Q: What is the target, and where does the binder sit?

A: It is an antibiotic biosynthesis monooxygenase from Gemmobacter, possibly one domain of the protein. The binder, a nanobody, sits on a patch of helices, loops and strands near the target's C-terminus. All structures and outcomes here come from computation, so real binding may differ.

Q: The target sequence is: MRQTLSTPVAIAEIVQFHLVEGTQTAQFLAAAKGSAALVKAQPGFLARHLMQGEDGSWTDLVLWADLTAARTAATAVVKDPAFAPFMALIDGASVRMRHDRVIWSLAD

The starting nanobody is: QVQLVESGGGLVQAGGSLRLSCAASGSISSAVFLGWYRQAPGKQRELVAAIVWKELTLYADSVKGRFTLSRDNAKNTVYLQMNSLKPEDTAVYYCNVIRGLEYWGQGTQVTVSS

In silico complex, binder last:
């Protein structure tokens, strides 16, 4: 289904990182899934994709209805206990975070 | 393994300032979350300020413009500079750090008198 760009413009929140040394992929995936309901419940949530790079990095991509939704959600999730196990497995020094406007989308 | 010790609390007049310190027994440079919560009598604990995802600093609406969170990685210490204090800021303030595990300090009392 093709989505025509309109106002407001969706925002991709892109967080790239490495895991705390010694973290198993299955362990991290379980913690990420433990955060799923919390993140999905945030106003303006559209989609989430957790991706593993060939170089051992990870990317958590969340699509939000707008930047305000992304910023509001950031505050809400970091203070919820359901999010802490996911955060705890991320090497904080490795994090790179950005917000990009979704200009065009194509999906099946 | 990481112990957190808060200091800098006390009694201060409304309009005054305090600086809270949270000294960690280990490195905080790789922490994904560094911040302060507070709990007033009869209230739930609330987030005051945090540095998350390395560089994103968040503040509760009630403290924006008055409180400043900072870190000194060389000293393994997180600071909360509290200016223009109000009686509503009276609470026990807790340091919270997430680095592999979640760590909490014992808390430091801040009392703001009118």
């Amino acid at each position: 289904m093709r989505q025509t760009l309109s106002t407001p413009v969706a925002i991709a929140e892109i967080v790239q990182f490495h895991l705390v040394e010694g973290t198993q992929t299955a362990q991290f995936l379980a913690a990420a899934k433990g955060s799923a309901a919390l993140v999905k419940a945030q106003p303006g949530f559209l989609a989430r994709h957790l991706m593993q790079g060939e170089d051992g990095s990870w990317t958590d991509l969340v699509l939000w209805a707008d930047l305000t939704a992304a910023r509001t959600a950031a505050t809400a999730v970091v203070k919820d206990p359901a999010f802490a196990p996911f955060m705890a497995l991320i090497d904080g020094a490795s994090v790179r975070m950005r917000h990009d406007r979704v200009i065009w989308s194509l999906a099946d | 393994q990481v112990q957190l010790v808060e200091s800098g609390g006390g009694l201060v007049q409304a309009g005054g300032s305090l600086r809270l310190s949270c000294a960690a027994s280990g490195s905080i440079s790789s922490a994904v979350f560094l911040g302060w919560y507070r709990q007033a009598p009869g209230k739930q604990r609330e987030l005051v300020a945090a540095i998350v995802w390395k560089e994103l600093t968040l503040y509760a609406d009630s403290v924006k413009g008055r409180f400043t969170l900072s870190r000194d990685n060389a000293k393994n210490t997180v600071y909360l500079q509290m200016n223009s204090l109000k009686p509503e800021d009276t609470a026990v303030y807790y340091c919270n750090v997430i680095r592999g595990l979640e760590y909490w300090g014992q808390g430091t009392q801040v009392t703001v008198s009118s």

How do they meet?

A: Numbering runs sequentially along each chain, without an antibody scheme. The binder's W53, in CDR2, lies among hydrophobic target residues F83, F86, M87, I90, V95 and M97. In CDR1, V32 and F33 both rest on target M87. The binder's S30, K54 and G100 hydrogen-bond to the target backbone at G92, A93 and A88, respectively.

Q: What happens with V32->I/L56->I?

A: Predicted affinity is essentially unchanged, so the starting design remains the current lead. I32 meets target M87, I90 and G92 as valine does, and I56 keeps leucine's contact with target M97. The binder's W53 gains target V15, while its F33 and V52 lose M87. These similar hydrophobic side chains appear to do much the same job.

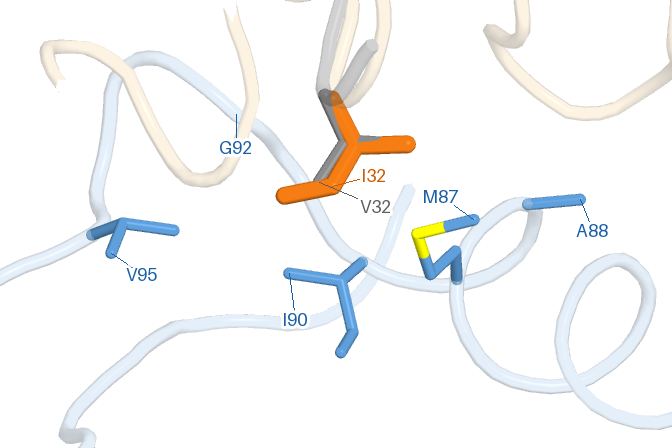
V32->I beside target M87, I90 and G92, with the old side chain gray, the new one orange and target residues blue. In every panel, a dashed line is a polar contact in that particular model; the text goes by what most predictions agree on, which may be fewer bonds.

Q: And F33->L/R99->K?

A: This candidate is predicted to bind better and becomes the current lead. L33 preserves the hydrophobic contact with target V78 and M87, and K99 in CDR3, like arginine, only grazes target A88. Elsewhere, framework Y37 gains a hydrogen bond to the backbone of target V78, and W53 reaches target V15. Those additions may explain the gain, but neither swap can be credited alone.

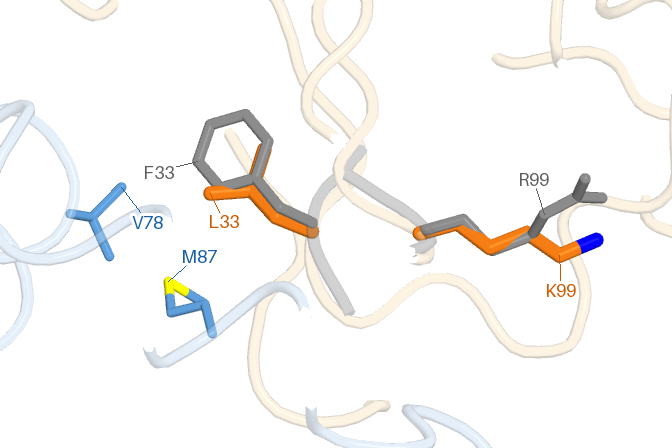
F33->L/R99->K, shown with target V78 and M87.

Q: What does S30->P/L58->W do?

A: The modelled interface deteriorates, and both swaps are dropped. P30 touches target G92 and A93 without serine's backbone hydrogen bond. In CDR2, W58 trades leucine's contact with target V78 for R71, T75 and a hydrogen bond to T72. The nanobody shifts: Y37 bonds to target K79, but V32 leaves I90 and G92, and L33 leaves M87. The new contacts apparently fail to repay those losses.

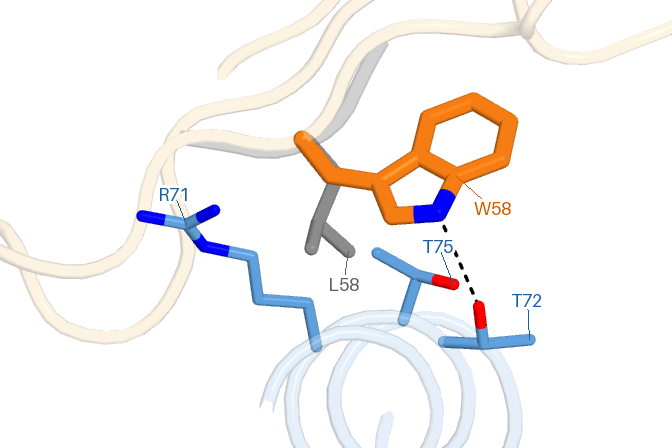
L58->W near target R71, T72 and T75, with the old binder overlaid on the new pose.

Q: How about L58->P/G100->K?

A: Predicted affinity decreases sharply, so the current lead stays. P58 gives up target V78 and only skims R71 and T75. K100, in CDR3, loses glycine's backbone bond to target A88 and finds no stable partner. The binder's Y37 hydrogen bond also disappears, along with some CDR1 packing. Proline may distort the binder's backbone, though either swap could be responsible.

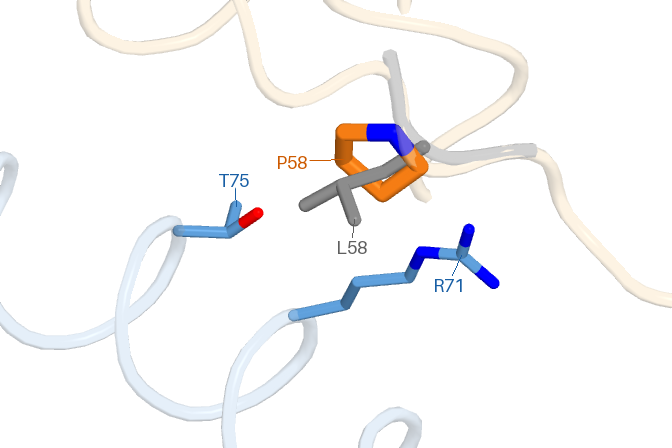
L58->P near target R71 and T75, with the old binder overlaid on the new pose.

Q: What follows from I98->L/E102->L?

A: The candidate is predicted to bind worse and is set aside. L98 touches the same target residues as isoleucine, A84, M87 and A88, while L102 loses glutamate's faint contact with A84. Beyond CDR3, W53 gains target F86 and Y37 loses its bond to target V78. These small differences do not clearly explain the decline.

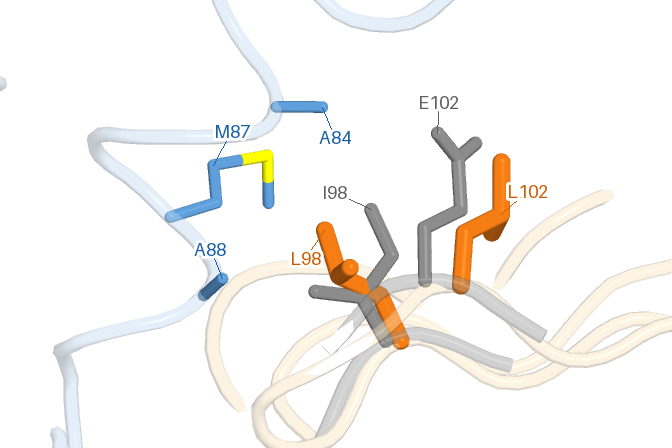
I98->L/E102->L beside target A84, M87 and A88.

Q: And W53->L/K54->Y?

A: The modelled interface deteriorates severely, with no reliable pose, and the current lead stands. In that lead, W53 spans target V15, F83, M87, I90, V95 and M97, and K54 bonds to the backbone of target A93. Leucine may be too small for so broad a surface, though the loss of lysine could also matter.

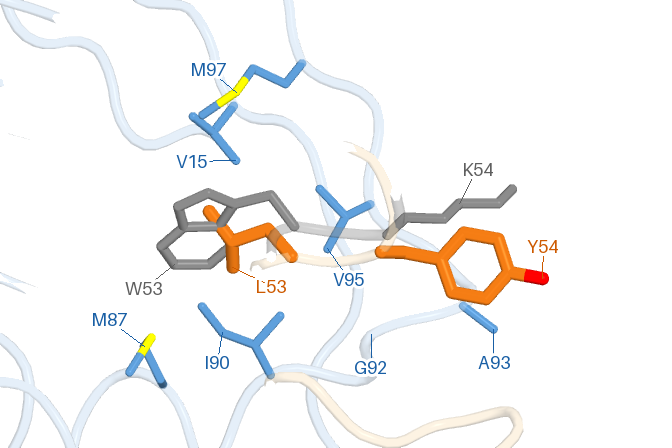
W53->L/K54->Y with target V15, M87, I90, A93, V95 and M97.

Q: What about S30->P/G100->D?

A: Predicted affinity holds about level, and neither swap is adopted. P30 retains the backbone hydrogen bond to target G92 here, so proline does not necessarily break it. D100 loses the bond to target A88, merely brushing it and V20. The Y37 bond and some packing by binder V32 and V52 also go. The contacts do not reveal why these losses cost so little.

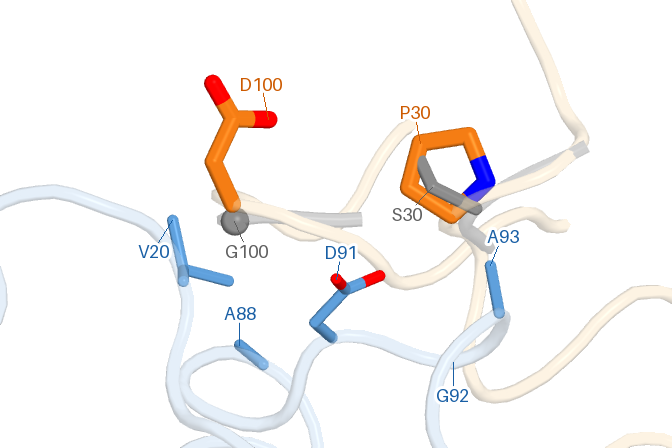
S30->P/G100->D with target V20, A88, D91, G92 and A93.

Q: How does S30->R/W53->Y fare?

A: Predicted affinity increases, making this the current lead. R30 keeps the backbone bond to target G92, lies against D91 and A93, and forms a salt bridge with the negatively charged D91. The smaller Y53 releases target F83 and M87 but still covers V15, I90, V95 and M97. The salt bridge is a plausible source of the gain, although the swaps are not separated.

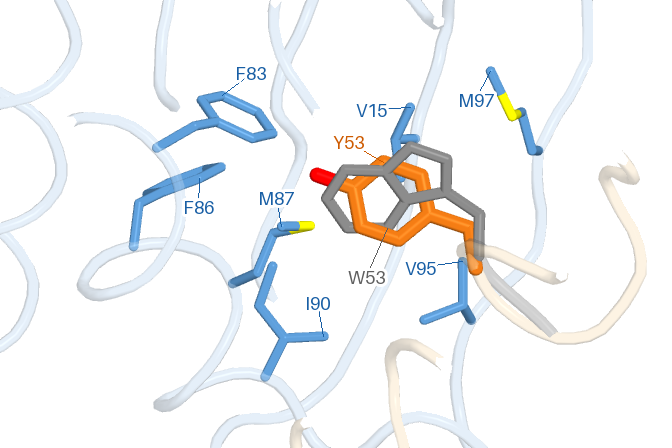
W53->Y among target V15, F83, M87, I90, V95 and M97.

Q: What comes of Y53->N/I98->F?

A: It is predicted to bind far worse, with no dependable pose, and is discarded. Small, polar asparagine seems a poor substitute for a ring lying on target V15, I90, V95 and M97. Phenylalanine might also crowd the helix where binder I98 meets target A84, M87 and A88.

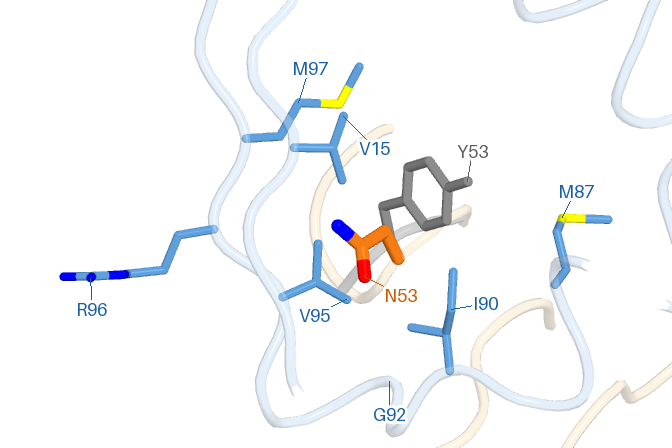
Y53->N overlaid on the earlier design's pose, near target V15, I90, V95 and M97.

Q: And S29->H/G100->M?

A: The modelled interface deteriorates greatly, leaving the current lead in place. H29 in CDR1 hardly reaches target A93, just like serine. M100 gains contact with target V20 but loses the backbone bond to A88. The visible change is at position 100, yet that bond is an incomplete explanation, since the candidate with D100 loses it at little predicted cost.

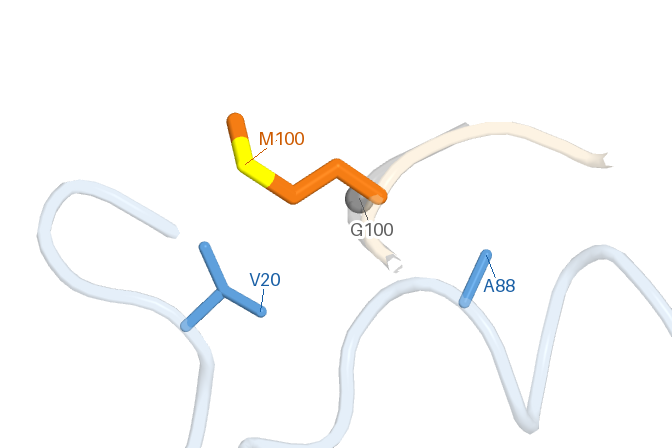
G100->M beside target V20 and A88.

Q: What does K54->Y/G100->M give?

A: A large decrease in predicted affinity, so neither swap is kept. K54 has only glancing contacts in the current lead, whereas Y54 rests on target G92 and A93, and its neighbor Y53 loses target M97. M100 again touches target V20, this time with the A88 bond intact. Methionine's presence in both candidates suggests it fits poorly, but it never appears alone.

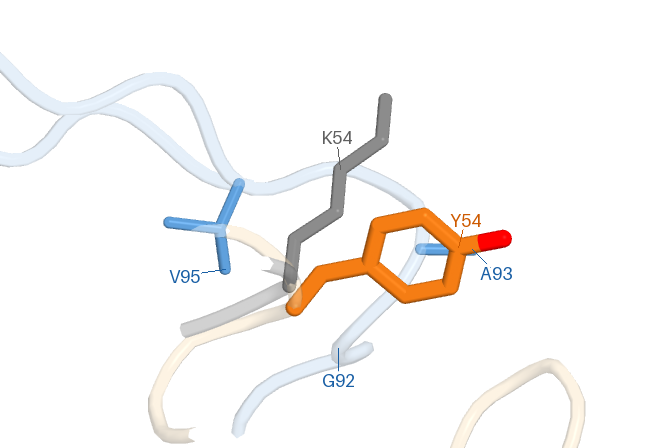
K54->Y near target G92, A93 and V95.

Q: How about S29->W/Y53->I?

A: Predicted affinity decreases steeply, no convincing pose emerges, and the current lead stays. Tryptophan adds bulk where serine only grazes target A93. Isoleucine is hydrophobic, but probably lacks the reach and flat face that tyrosine offers target V15, I90, V95 and M97.

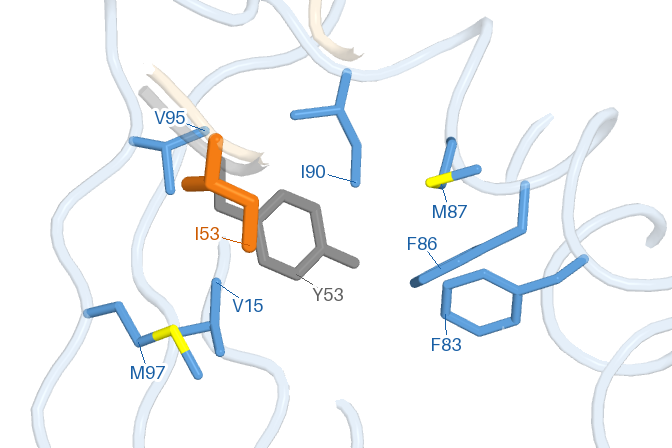
Y53->I among target V15, I90, V95 and M97.

Q: And S29->P/Y53->E?

A: This pair is predicted to bind much worse and is dropped, its pose uncertain. Glutamate would put a charge against the hydrophobic target surface that tyrosine covers, which is usually costly. Proline may also constrain CDR1 next to R30, the binder's link to target D91 and G92.

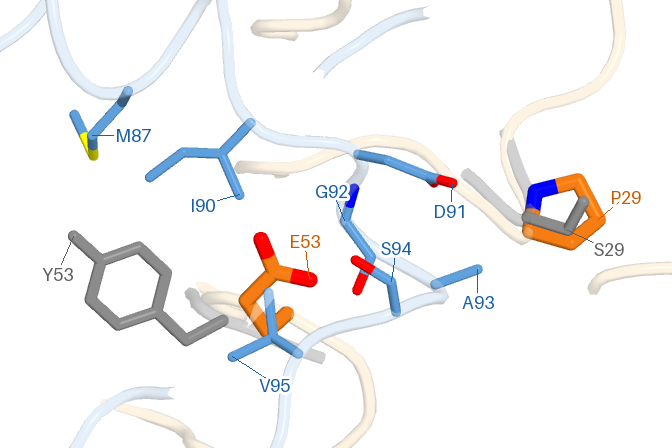
S29->P/Y53->E overlaid on the earlier design's pose, near target I90, D91, G92, A93 and V95.

Q: What happens with S29->F/L33->F?

A: The modelled interface improves, and the candidate becomes the current lead. F29 sits against target A93, which serine scarcely reaches. F33 covers target V78 and M87, whereas L33 by this stage touches only M87. Added hydrophobic contact probably helps. Position 33 is back to its starting residue, and since each direction accompanies a gain, its preference may depend on the surrounding swaps.

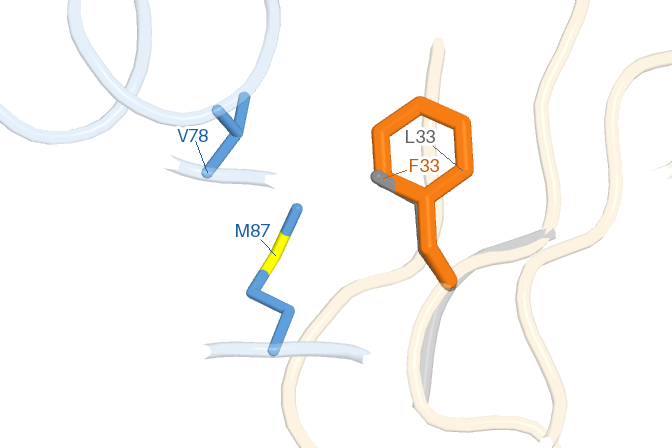
L33->F beside target V78 and M87.

Q: What about F29->L/I98->D?

A: Predicted affinity decreases heavily, with no trustworthy pose, so the current lead is retained. Leucine replaces the ring on target A93, and aspartate replaces the isoleucine on target A88. A charge against that nonpolar helix face is a likely problem, though the change at 29 may contribute.

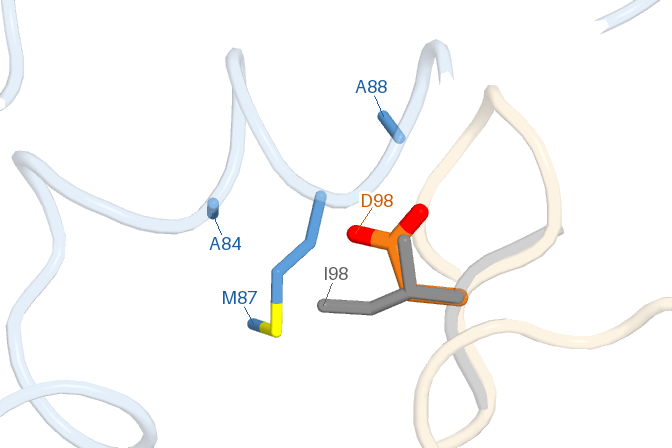
I98->D overlaid on the earlier design's pose, near target A84, M87 and A88.

Q: And V32->A/L58->V?

A: The candidate is predicted to bind worse and goes no further. A32 keeps target M87 and I90 but loses G92, while V58 touches target T75 instead of V78. Both side chains shrink, which probably loosens the packing.

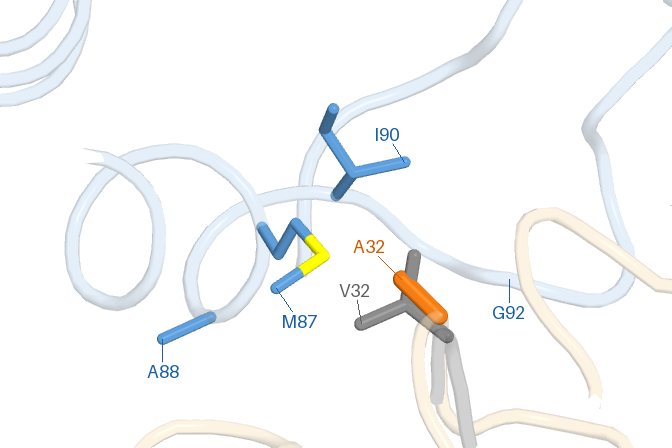
V32->A beside target M87, I90 and G92.

Q: How does F33->M/L58->F fare?

A: The modelled interface deteriorates, and the current lead holds. M33 keeps target M87 but lets go of V78. F58 retains V78 and adds target A74 and T75. That wider contact brings no net benefit, perhaps because the ring at 33 is worth more here.

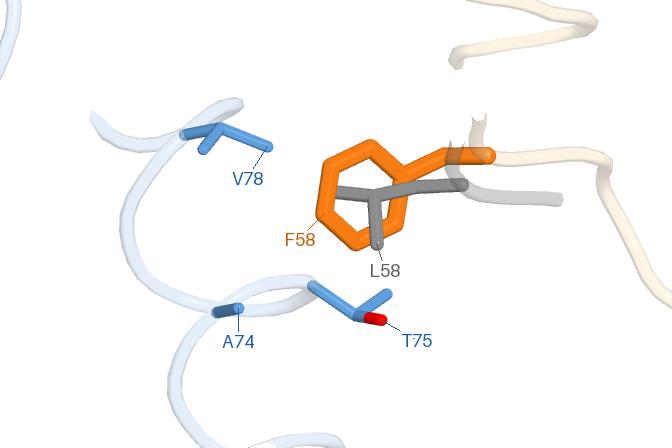
L58->F beside target A74, T75 and V78.

Q: What does F29->W/V32->G do?

A: Predicted affinity decreases markedly, and both swaps are left behind. W29 rests on target A93 as phenylalanine does. G32, with no side chain, loses target I90 and barely reaches M87 and G92. The binder's Y53 gains target M87 but loses V15 and M97, and L56 also loses M97. Removing valine may leave a gap that unsettles CDR2.

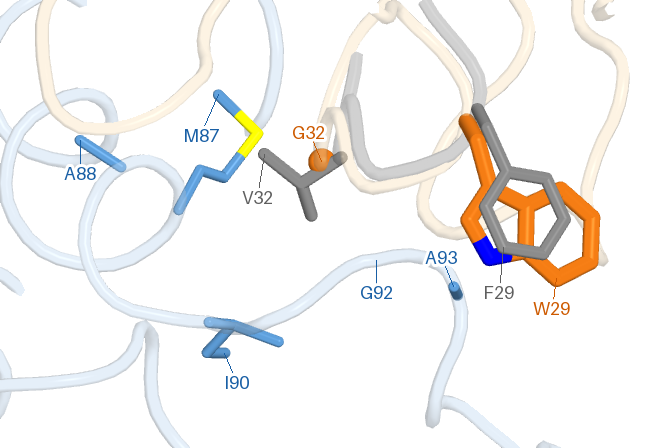
F29->W/V32->G with target M87, I90, G92 and A93.

Q: And V32->L/Y53->F?

A: It is predicted to bind far worse and is not adopted. L32 exchanges target I90 for V95. F53 keeps target M97 but moves from V15, I90 and V95 to F83 and M87. The whole nanobody shifts, and R30 loses its packing on target D91 and its backbone bond to G92. Leucine's shape or the missing tyrosine hydroxyl could be the cause, so a ring at 53 is not enough by itself.

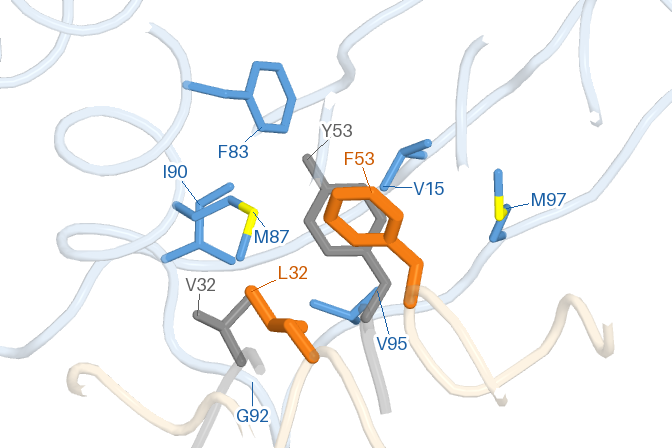
V32->L/Y53->F among target V15, F83, M87, I90, V95 and M97.

Q: Which design is best overall?

A: The current lead, carrying S29->F/S30->R/W53->Y/R99->K relative to the start. Its modelled interface is confident, and it is predicted to bind far better than the starting nanobody.

Its sequence is: QVQLVESGGGLVQAGGSLRLSCAASGSIFRAVFLGWYRQAPGKQRELVAAIVYKELTLYADSVKGRFTLSRDNAKNTVYLQMNSLKPEDTAVYYCNVIKGLEYWGQGTQVTVSS

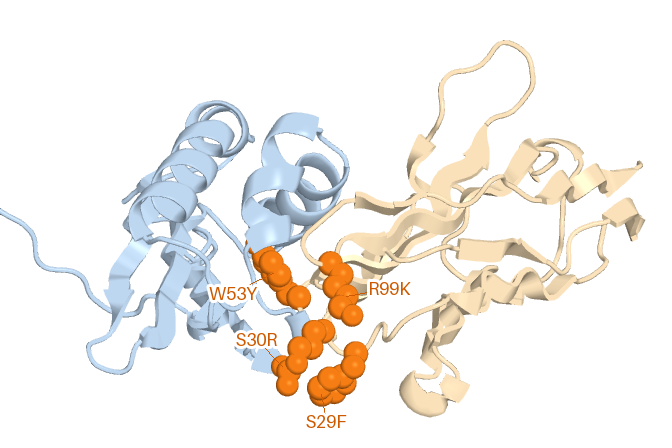
The final complex, with the target pale blue, the binder pale orange and side chains that differ from the start as orange spheres.

Q: What does this target want from a binder?

A: The predictions favor a mostly hydrophobic surface with polar anchors at its edge, though paired swaps make each preference an inference. Binder position 53 suits tyrosine or tryptophan over target V15, I90, V95 and M97. Position 32 suits a beta-branched valine or isoleucine against target M87, I90 and G92.

Around these, the favored binder has phenylalanine at 33 and leucine at 58 on target V78, and isoleucine at 98 on target A88. At the target's D91 to A93 stretch, it offers arginine at 30 for a salt bridge and phenylalanine at 29 for packing. Its K54 and G100 hydrogen-bond to the target backbone, although K54 also sits near the like-charged target R96.

The predictions argue against non-aromatic residues at 53, shrinking 32, charge or extra bulk at 98, tyrosine at 54, and long side chains at 100. Every candidate replacing L58 is also predicted to bind worse, even when the new side chain touches more of the target.